Q: The target is a DUF3578 domain-containing protein from Lachnospiraceae: MNTEDMLKELASLLNSFLIHPKFLEELRTLLKTDLKGKESIFFKILTTQLSNIKNFGSKIYTIDSNEILQGADGHYYSIHLQKSQFNVRLIVYINDENIPYFLCAFNERSGKNRTNYSTYTTVMKERINYFLGDDNYE

The starting nanobody, numbered sequentially along its chain, is: EVQLVESGGGLVQPGGSLRLSCAASGFIFRFYIMSWVRQAPGKGLEWIGRINPIGRTNYNPSLKSLVTISRDNSKNTLYLQMNSLRAEDTATYYCARVSPDGTDLEYWGQGTTVTVSS

This is the structural model for those sequences.
Amino acid sequence: MNTEDMLKELASLLNSFLIHPKFLEELRTLLKTDLKGKESIFFKILTTQLSNIKNFGSKIYTIDSNEILQGADGHYYSIHLQKSQFNVRLIVYINDENIPYFLCAFNERSGKNRTNYSTYTTVMKERINYFLGDDNYE
Amino acid sequence: EVQLVESGGGLVQPGGSLRLSCAASGFIFRFYIMSWVRQAPGKGLEWIGRINPIGRTNYNPSLKSLVTISRDNSKNTLYLQMNSLRAEDTATYYCARVSPDGTDLEYWGQGTTVTVSS
Repeated sequence: MNTEDMLKELASLLNSFLIHPKFLEELRTLLKTDLKGKESIFFKILTTQLSNIKNFGSKIYTIDSNEILQGADGHYYSIHLQKSQFNVRLIVYINDENIPYFLCAFNERSGKNRTNYSTYTTVMKERINYFLGDDNYE
Repeated sequence: EVQLVESGGGLVQPGGSLRLSCAASGFIFRFYIMSWVRQAPGKGLEWIGRINPIGRTNYNPSLKSLVTISRDNSKNTLYLQMNSLRAEDTATYYCARVSPDGTDLEYWGQGTTVTVSS
């Protein structure tokens, strides 16, 4: 499956989700680099975790090795898409109505058991403001 | 390829109302902040406002009482409602896609012309 076909399938799967355009750009980059030749395996675990997000909402941190992110307001999650060939993380904001907003995607290459998310704090807050910013200006 | 096509412009009398549409294709419309901008003949560009993916709007304060921006994500369409039109509202009206970082207008339509005249 080529990158364009994968993005077409992702668009269909993501139809009910709120996706930051930079998240898509990061996934496209991963498909061309770290995930090249691994697309079918990646697509299967992505589909599973998307279903889990819909079913579990803010309880997603109780599924697999998914995390709630420390040092944030309790709405940011790291969703783990991990196989022997890659360790992709999705940063997702989930609001009080269990609506997920997809903000960041990256491949964790450190080999550590715990990812240092401090480098994403500014970026994830900027990206959620793309959706929620200026809501006080009625 | 990214395409934005405005429609609904034309001749309208002072005090009238008009709704402009912008049909989007070539990208996933519902993921993007969209904006309206206008240019009166012989004048510079004037920002009208923008609308984010969940429908929240920001307006140019000088135009806020005259315009309403809305979107229909199921139809990939952006709208601009204008009321109480005056001669100074005569302009070409453009829709544009805002860059992912929220700072720039990166793709523009060809515009639709609104003329407010008796």

A: All structures and binding effects here are computed predictions, with no experimental measurements behind them.

Q: What does I28L+Y32F do in the nanobody's CDR1?

A: Predicted binding is essentially unchanged, so the starting design stays. Ile28 grazes the target's Ala11 and Leu24, and leucine grazes only Leu24. Phe32 rests against the target's Pro21 as tyrosine does, which suggests that the hydroxyl adds little there.

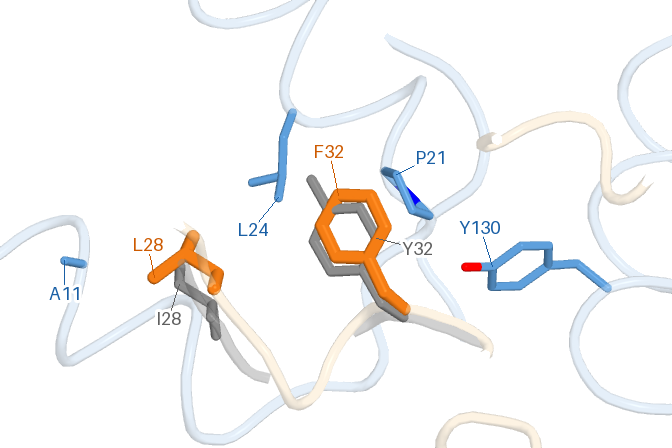
I28L+Y32F is shown near target Ala11, Pro21, Leu24 and Tyr130, with old side chains gray, new ones orange and target residues blue. Only one of the repeated predictions is pictured each time, with dashes for its possible hydrogen bonds; only those that persist from model to model count as bonds in the text.

Q: What about I33F, in the same loop?

A: The modelled interaction gets much weaker. Ile33 lies against the target's Tyr130 and hydrogen-bonds to it through its own backbone. With phenylalanine, the nanobody cannot be placed reliably on the target. The ring may be too bulky, but there are no dependable new contacts to confirm that.

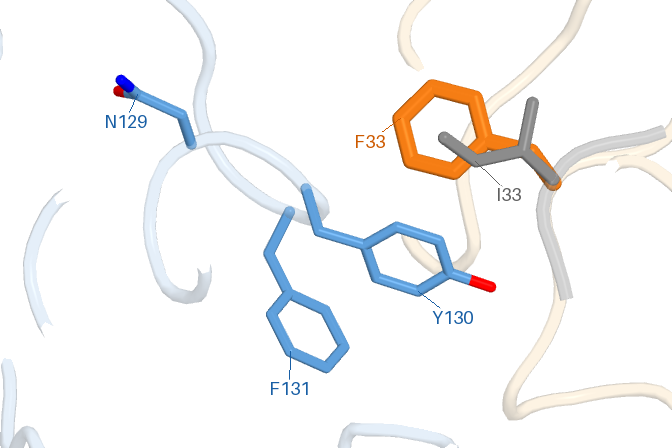
I33F is shown with target Asn129, Tyr130 and Phe131.

Q: How does N52I+P100S fare, changing CDR2 and CDR3?

A: It comes out behind in the prediction. Asn52 hydrogen-bonds to the backbone of target Phe131, whereas isoleucine has no polar group and only brushes that residue. Ser100 keeps proline's backbone hydrogen bond to target His20 and its packing against Pro21 and Lys22. That points toward position 52, though the pair does not isolate it.

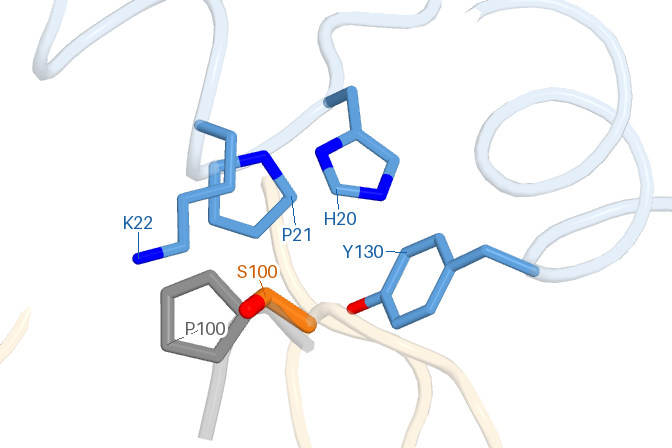
P100S appears beside target His20, Pro21, Lys22 and Tyr130.

Q: And M34L+P100L?

A: Predicted binding is sharply reduced, and no reliable arrangement of the complex emerges. Met34 in CDR1 has no consistent target contact, while Pro100 sits against the target's His20 to Lys22 stretch. Altered packing within the nanobody or a less rigid CDR3 could each be responsible.

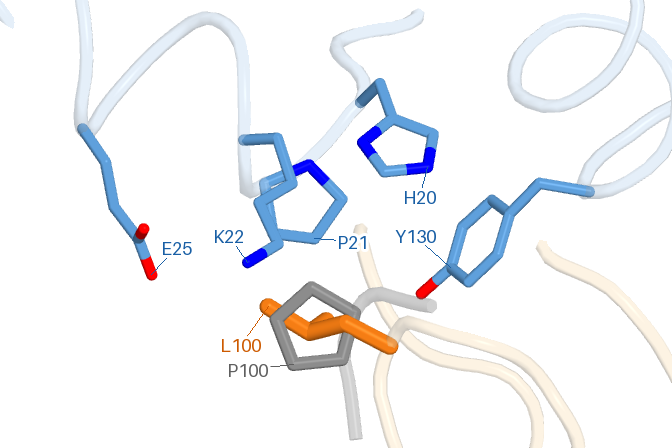
P100L is drawn with target His20, Pro21, Lys22, Glu25 and Tyr130.

Q: What happens with R30S+R50K?

A: Predicted binding is improved, making this the best design so far. In CDR2, Arg50 only skims target Asp134, while Lys50 lies against Tyr137, an aromatic partner suited to its long, positively charged side chain. In CDR1, Ser30 gives up arginine's hydrogen bonds to the target backbone at Asn15 and Phe17, and hardly reaches Asn15. The neighbouring Phe31 gains packing against target Leu14 and Asn15. Both changes carry forward, although this comparison cannot divide the credit.

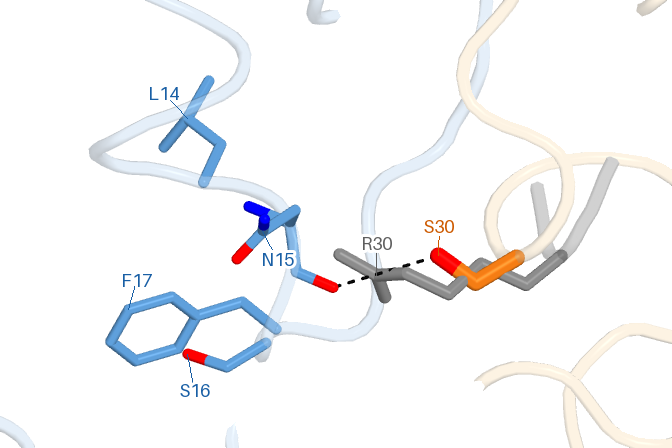
R30S is shown beside target Leu14, Asn15, Ser16 and Phe17.

Q: On that background, what does F31L+N58K do?

A: This design is predicted to bind more tightly and becomes the best so far. Leu31 keeps the packing against target Ile19 and the backbone hydrogen bond to Tyr130, but loses phenylalanine's contacts with Leu14, Asn15 and Leu24. In CDR2, Lys58 drops asparagine's hydrogen bond to the backbone of target Asn136, still lies against that residue, and reaches Glu138.

The backbone of nanobody Tyr59 also bonds to Glu138, while nanobody Arg56 stops packing against target Leu132. A longer, positive side chain plausibly suits this acidic end of the target, but either change could contribute.

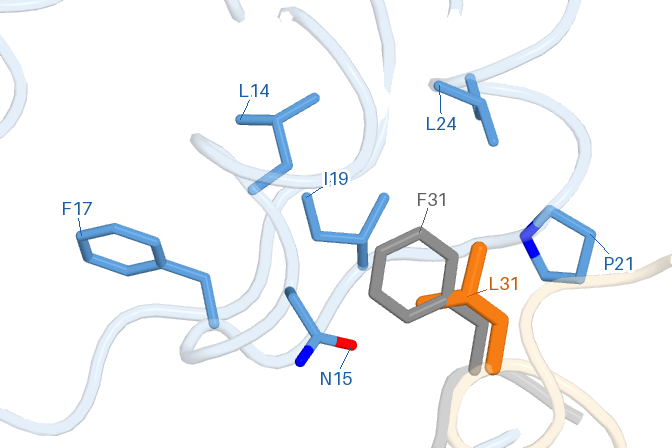
F31L appears among target Leu14, Asn15, Ile19 and Leu24.

Q: What about S99D+P100Y in CDR3?

A: It falls far behind in the prediction. Position 99 only grazes target Tyr130 as either residue. Tyr100 keeps proline's contacts and adds packing against target His20, and nanobody Leu31 picks up target Pro21. In CDR2, however, Asn52 loses a hydrogen bond to the target's Tyr130 backbone, and Ile54 comes away from target Phe131. A large ring in one loop may shift how another sits.

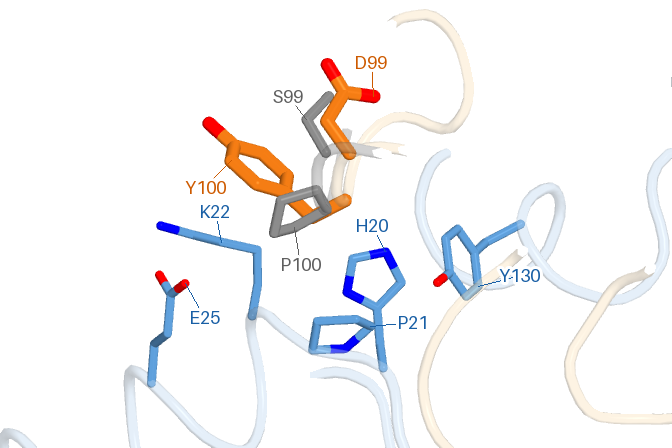
S99D+P100Y is shown with target His20, Pro21, Lys22 and Tyr130.

Q: How does L31F+P100L compare?

A: The modelled interaction is much weaker. Phe31 regains target Leu14 and Leu24, and nanobody Ser30 bonds to the backbone of target Asn15. Leu100 keeps contact with target Pro21 and Lys22 and adds Tyr130, but loses the backbone hydrogen bond to His20. Nanobody Asn52 also loses its bond to the Tyr130 backbone. The added contacts apparently do not make up for those lost.

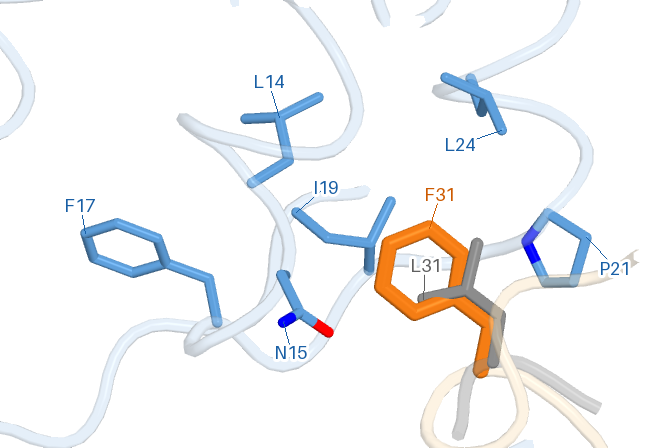
L31F is drawn among target Leu14, Asn15, Ile19 and Leu24.

Q: What does P53Y+Y59K do in CDR2?

A: It greatly reduces predicted binding. Pro53 nestles against the target's Tyr130 and Phe131, while tyrosine meets Leu18 and Phe131 instead. Lys59 loses the backbone hydrogen bond to target Glu138 and scarcely touches it. Nanobody Lys58 gains target Tyr137, but nanobody Asn52 loses its bonds to the Tyr130 and Phe131 backbone, and nearby Ile54 leaves Leu18. Compact proline may be what lets this loop fit closely.

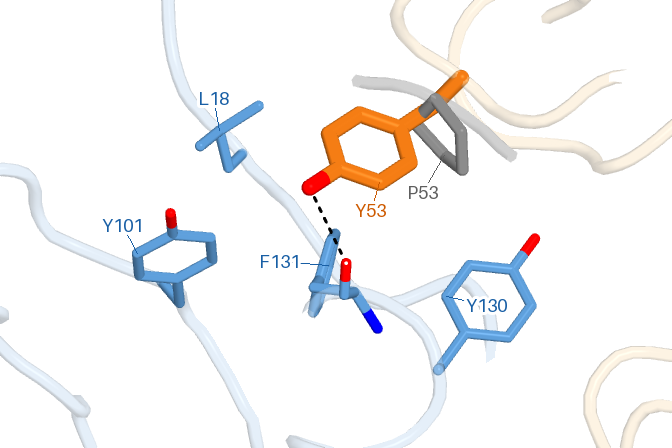
P53Y appears with target Leu18, Tyr101, Tyr130 and Phe131.

Q: And I54V alone?

A: The nanobody is predicted to bind more weakly. Ile54 spans the target's Leu18 and Phe131, while valine, a carbon shorter, reaches only Leu18. The backbone hydrogen bond from nanobody Pro100 to target His20 also disappears. This hydrophobic patch seems to need isoleucine's reach.

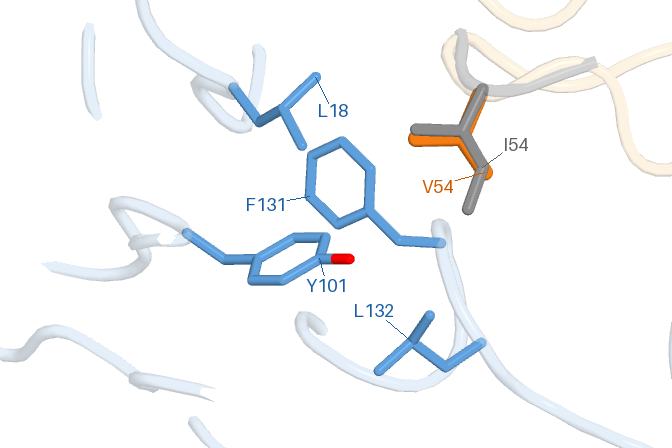
I54V is shown beside target Leu18, Tyr101, Phe131 and Leu132.

Q: What is the effect of L31N?

A: Predicted binding is greatly reduced. Like leucine, Asn31 contacts target Ile19 and bonds through its backbone to Tyr130, so its own contacts do not explain the drop. Elsewhere, nanobody Asn52 loses its bond to the Tyr130 backbone, and nanobody Ile54 loses target Phe131. A polar amide may be a poor partner for Ile19, unsettling the wider fit.

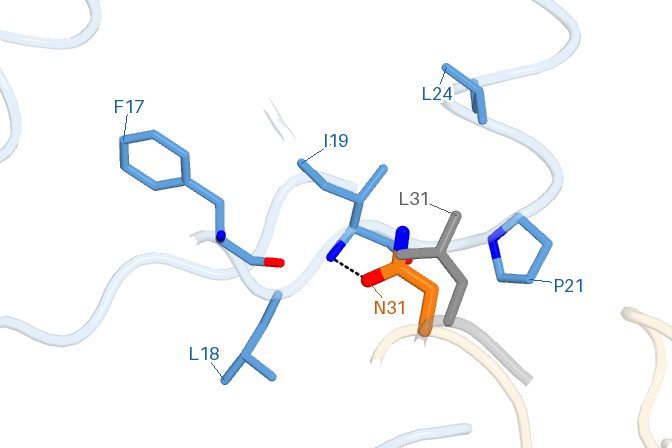
L31N is drawn with target Phe17, Leu18, Ile19, Pro21 and Leu24.

Q: How about Y32I+P100W?

A: It comes out far behind in the prediction. Tyr32 and Pro100 both lean on the target's Pro21, and replacing them leaves no trustworthy model of the complex. Removing a ring at 32 or adding bulk at 100 could spoil that shared contact, but the cause is unresolved.

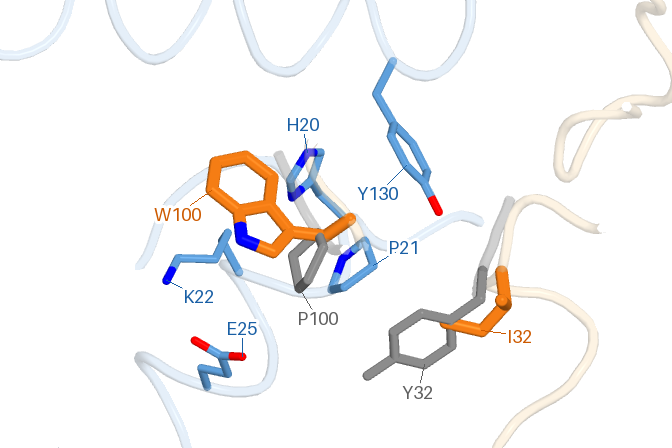
Y32I+P100W appears near target His20, Pro21, Lys22 and Tyr130.

Q: What does I28L+P53I give?

A: The modelled interaction gets much weaker. Position 28 stays peripheral, losing a faint contact with target Ala11. Ile53 keeps target Phe131 but loses Tyr130. Its CDR2 neighbours suffer too: Asn52 and Arg56 lose their bonds to the target backbone at Tyr130 and Leu132, respectively, and Ile54 leaves Phe131. Since I28L is tolerated alongside Y32F, replacing Pro53 is the likelier cause.

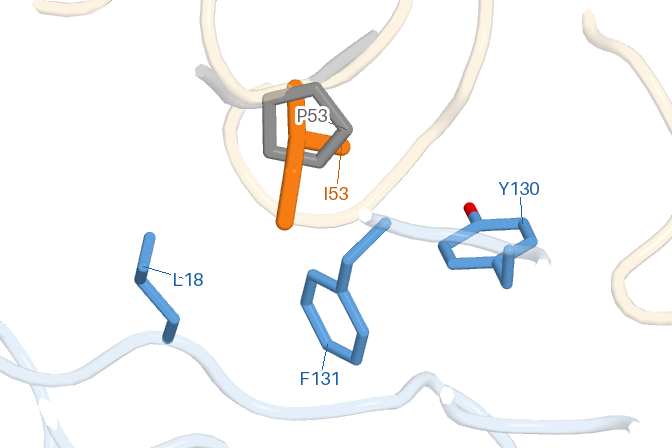
P53I is shown against target Leu18, Tyr130 and Phe131.

Q: What happens with S30R, which returns to the starting residue?

A: The modelled interaction gets stronger, and this becomes the best design so far. Ser30 has no lasting target contact here. Arg30 lies against target Asn15 and hydrogen-bonds to the backbone of Leu14, Asn15 and Phe17. Its length and guanidinium group are well suited to reaching backbone carbonyls. This suggests that the gain from R30S+R50K comes from Lys50, although the backgrounds differ.

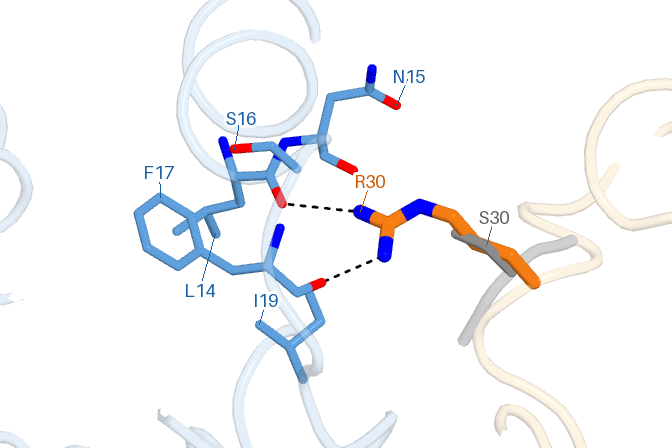
S30R is drawn beside target Leu14, Asn15, Ser16 and Phe17.

Q: With Arg30 in place, what does T57M+Y59L do?

A: Predicted binding stays about level, and neither change is kept. Thr57 and Met57 both make a backbone-to-backbone hydrogen bond with target Glu138, which may explain why the side chain matters little. Leu59 loses tyrosine's backbone bond to Glu138 and only brushes it, with no evident net cost.

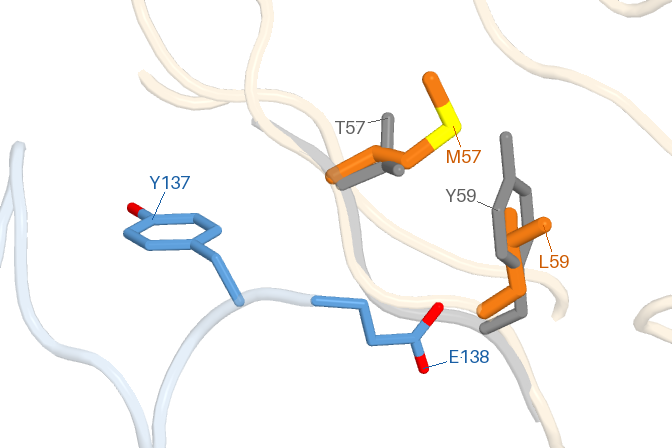
T57M+Y59L appears with target Tyr137 and Glu138.

Q: And K50R+P100L?

A: This design is predicted to bind more weakly. Lys50 rests on target Tyr137, whereas arginine finds no stable partner. Leu100 again keeps target Pro21 and Lys22 and adds Tyr130, but loses the backbone bond to His20. Nanobody Asn52 loses a hydrogen bond to Tyr137, and nanobody Arg56 trades its salt bridge with target Asp134 for packing against Leu132. Both changes remove contacts, so neither can take all the blame.

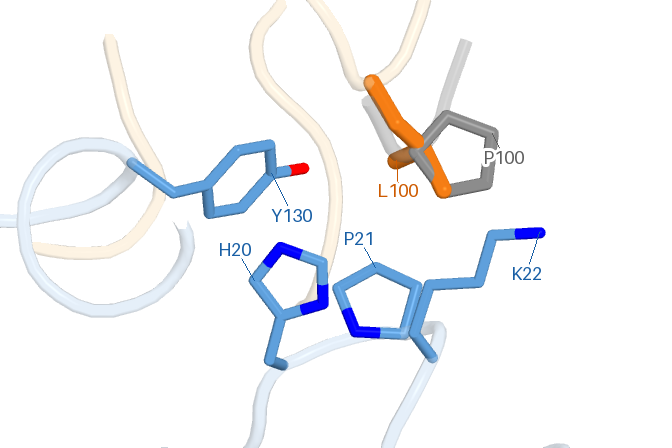
P100L is shown beside target His20, Pro21, Lys22 and Tyr130.

Q: What does L31Y do?

A: Predicted binding is reduced. Tyr31 keeps leucine's contacts, adds packing against target Leu24 and hydrogen-bonds to the backbone of target Leu14. Meanwhile, nanobody Arg30 loses its bonds to the target backbone at Leu14 and Phe17. Tyrosine appears to compete with its neighbour for the same site.

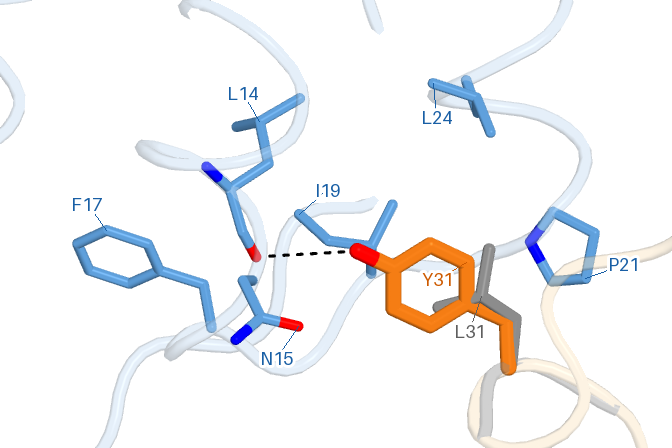
L31Y is drawn among target Leu14, Phe17, Ile19 and Leu24.

Q: Which design is best overall?

A: It is the one obtained with S30R, which differs from the start by F31L+R50K+N58K. It is predicted to bind much more tightly than the start, and its interface is modelled with confidence.

Its sequence is: EVQLVESGGGLVQPGGSLRLSCAASGFIFRLYIMSWVRQAPGKGLEWIGKINPIGRTKYNPSLKSLVTISRDNSKNTLYLQMNSLRAEDTATYYCARVSPDGTDLEYWGQGTTVTVSS

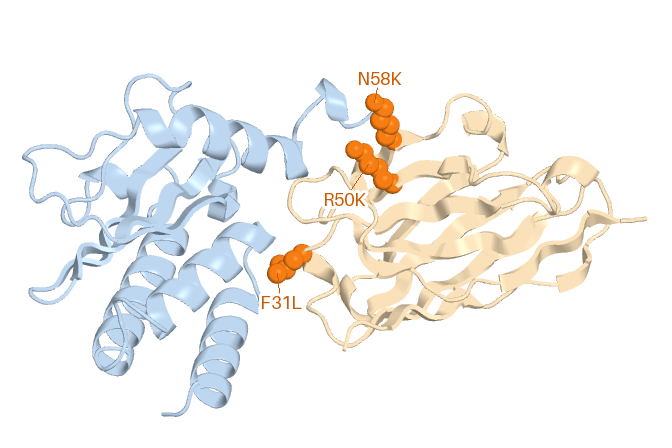
The whole final complex is shown with the target pale blue, the nanobody pale orange and the side chains that differ from the start as orange spheres.

Q: What does this target want from a binder?

A: In CDR1, the predictions favor arginine at 30 to bond with the target backbone around Leu14 to Phe17. Next to it they favor leucine at 31, against target Ile19, over polar asparagine or larger tyrosine. An aromatic ring at 32 meets target Pro21, and isoleucine at 33 suits target Tyr130 far better than phenylalanine.

In CDR2, they favor Asn52 for hydrogen bonds to the target's Tyr130 and Phe131 backbone, compact Pro53 against those rings, and Ile54 to span target Leu18 and Phe131. Positive side chains suit the target's acidic tail. The nanobody's Lys50 and Lys58 lie against Tyr137 and Glu138 in that tail, while its Arg56 and framework Lys64 form salt bridges with target Asp134 and Glu138, respectively.

In CDR3, they favor keeping Pro100 against the target's His20 to Lys22 stretch. Every design replacing Pro100 or Pro53 comes out behind in the prediction, though each also carries another change. Nanobody positions 28, 57 and 59 appear more tolerant. Overall, the predictions favor avoiding extra bulk at 33, 53 and 100, a shorter side chain at 54, and new contacts that cost Arg30 or Asn52 their hydrogen bonds to the target backbone.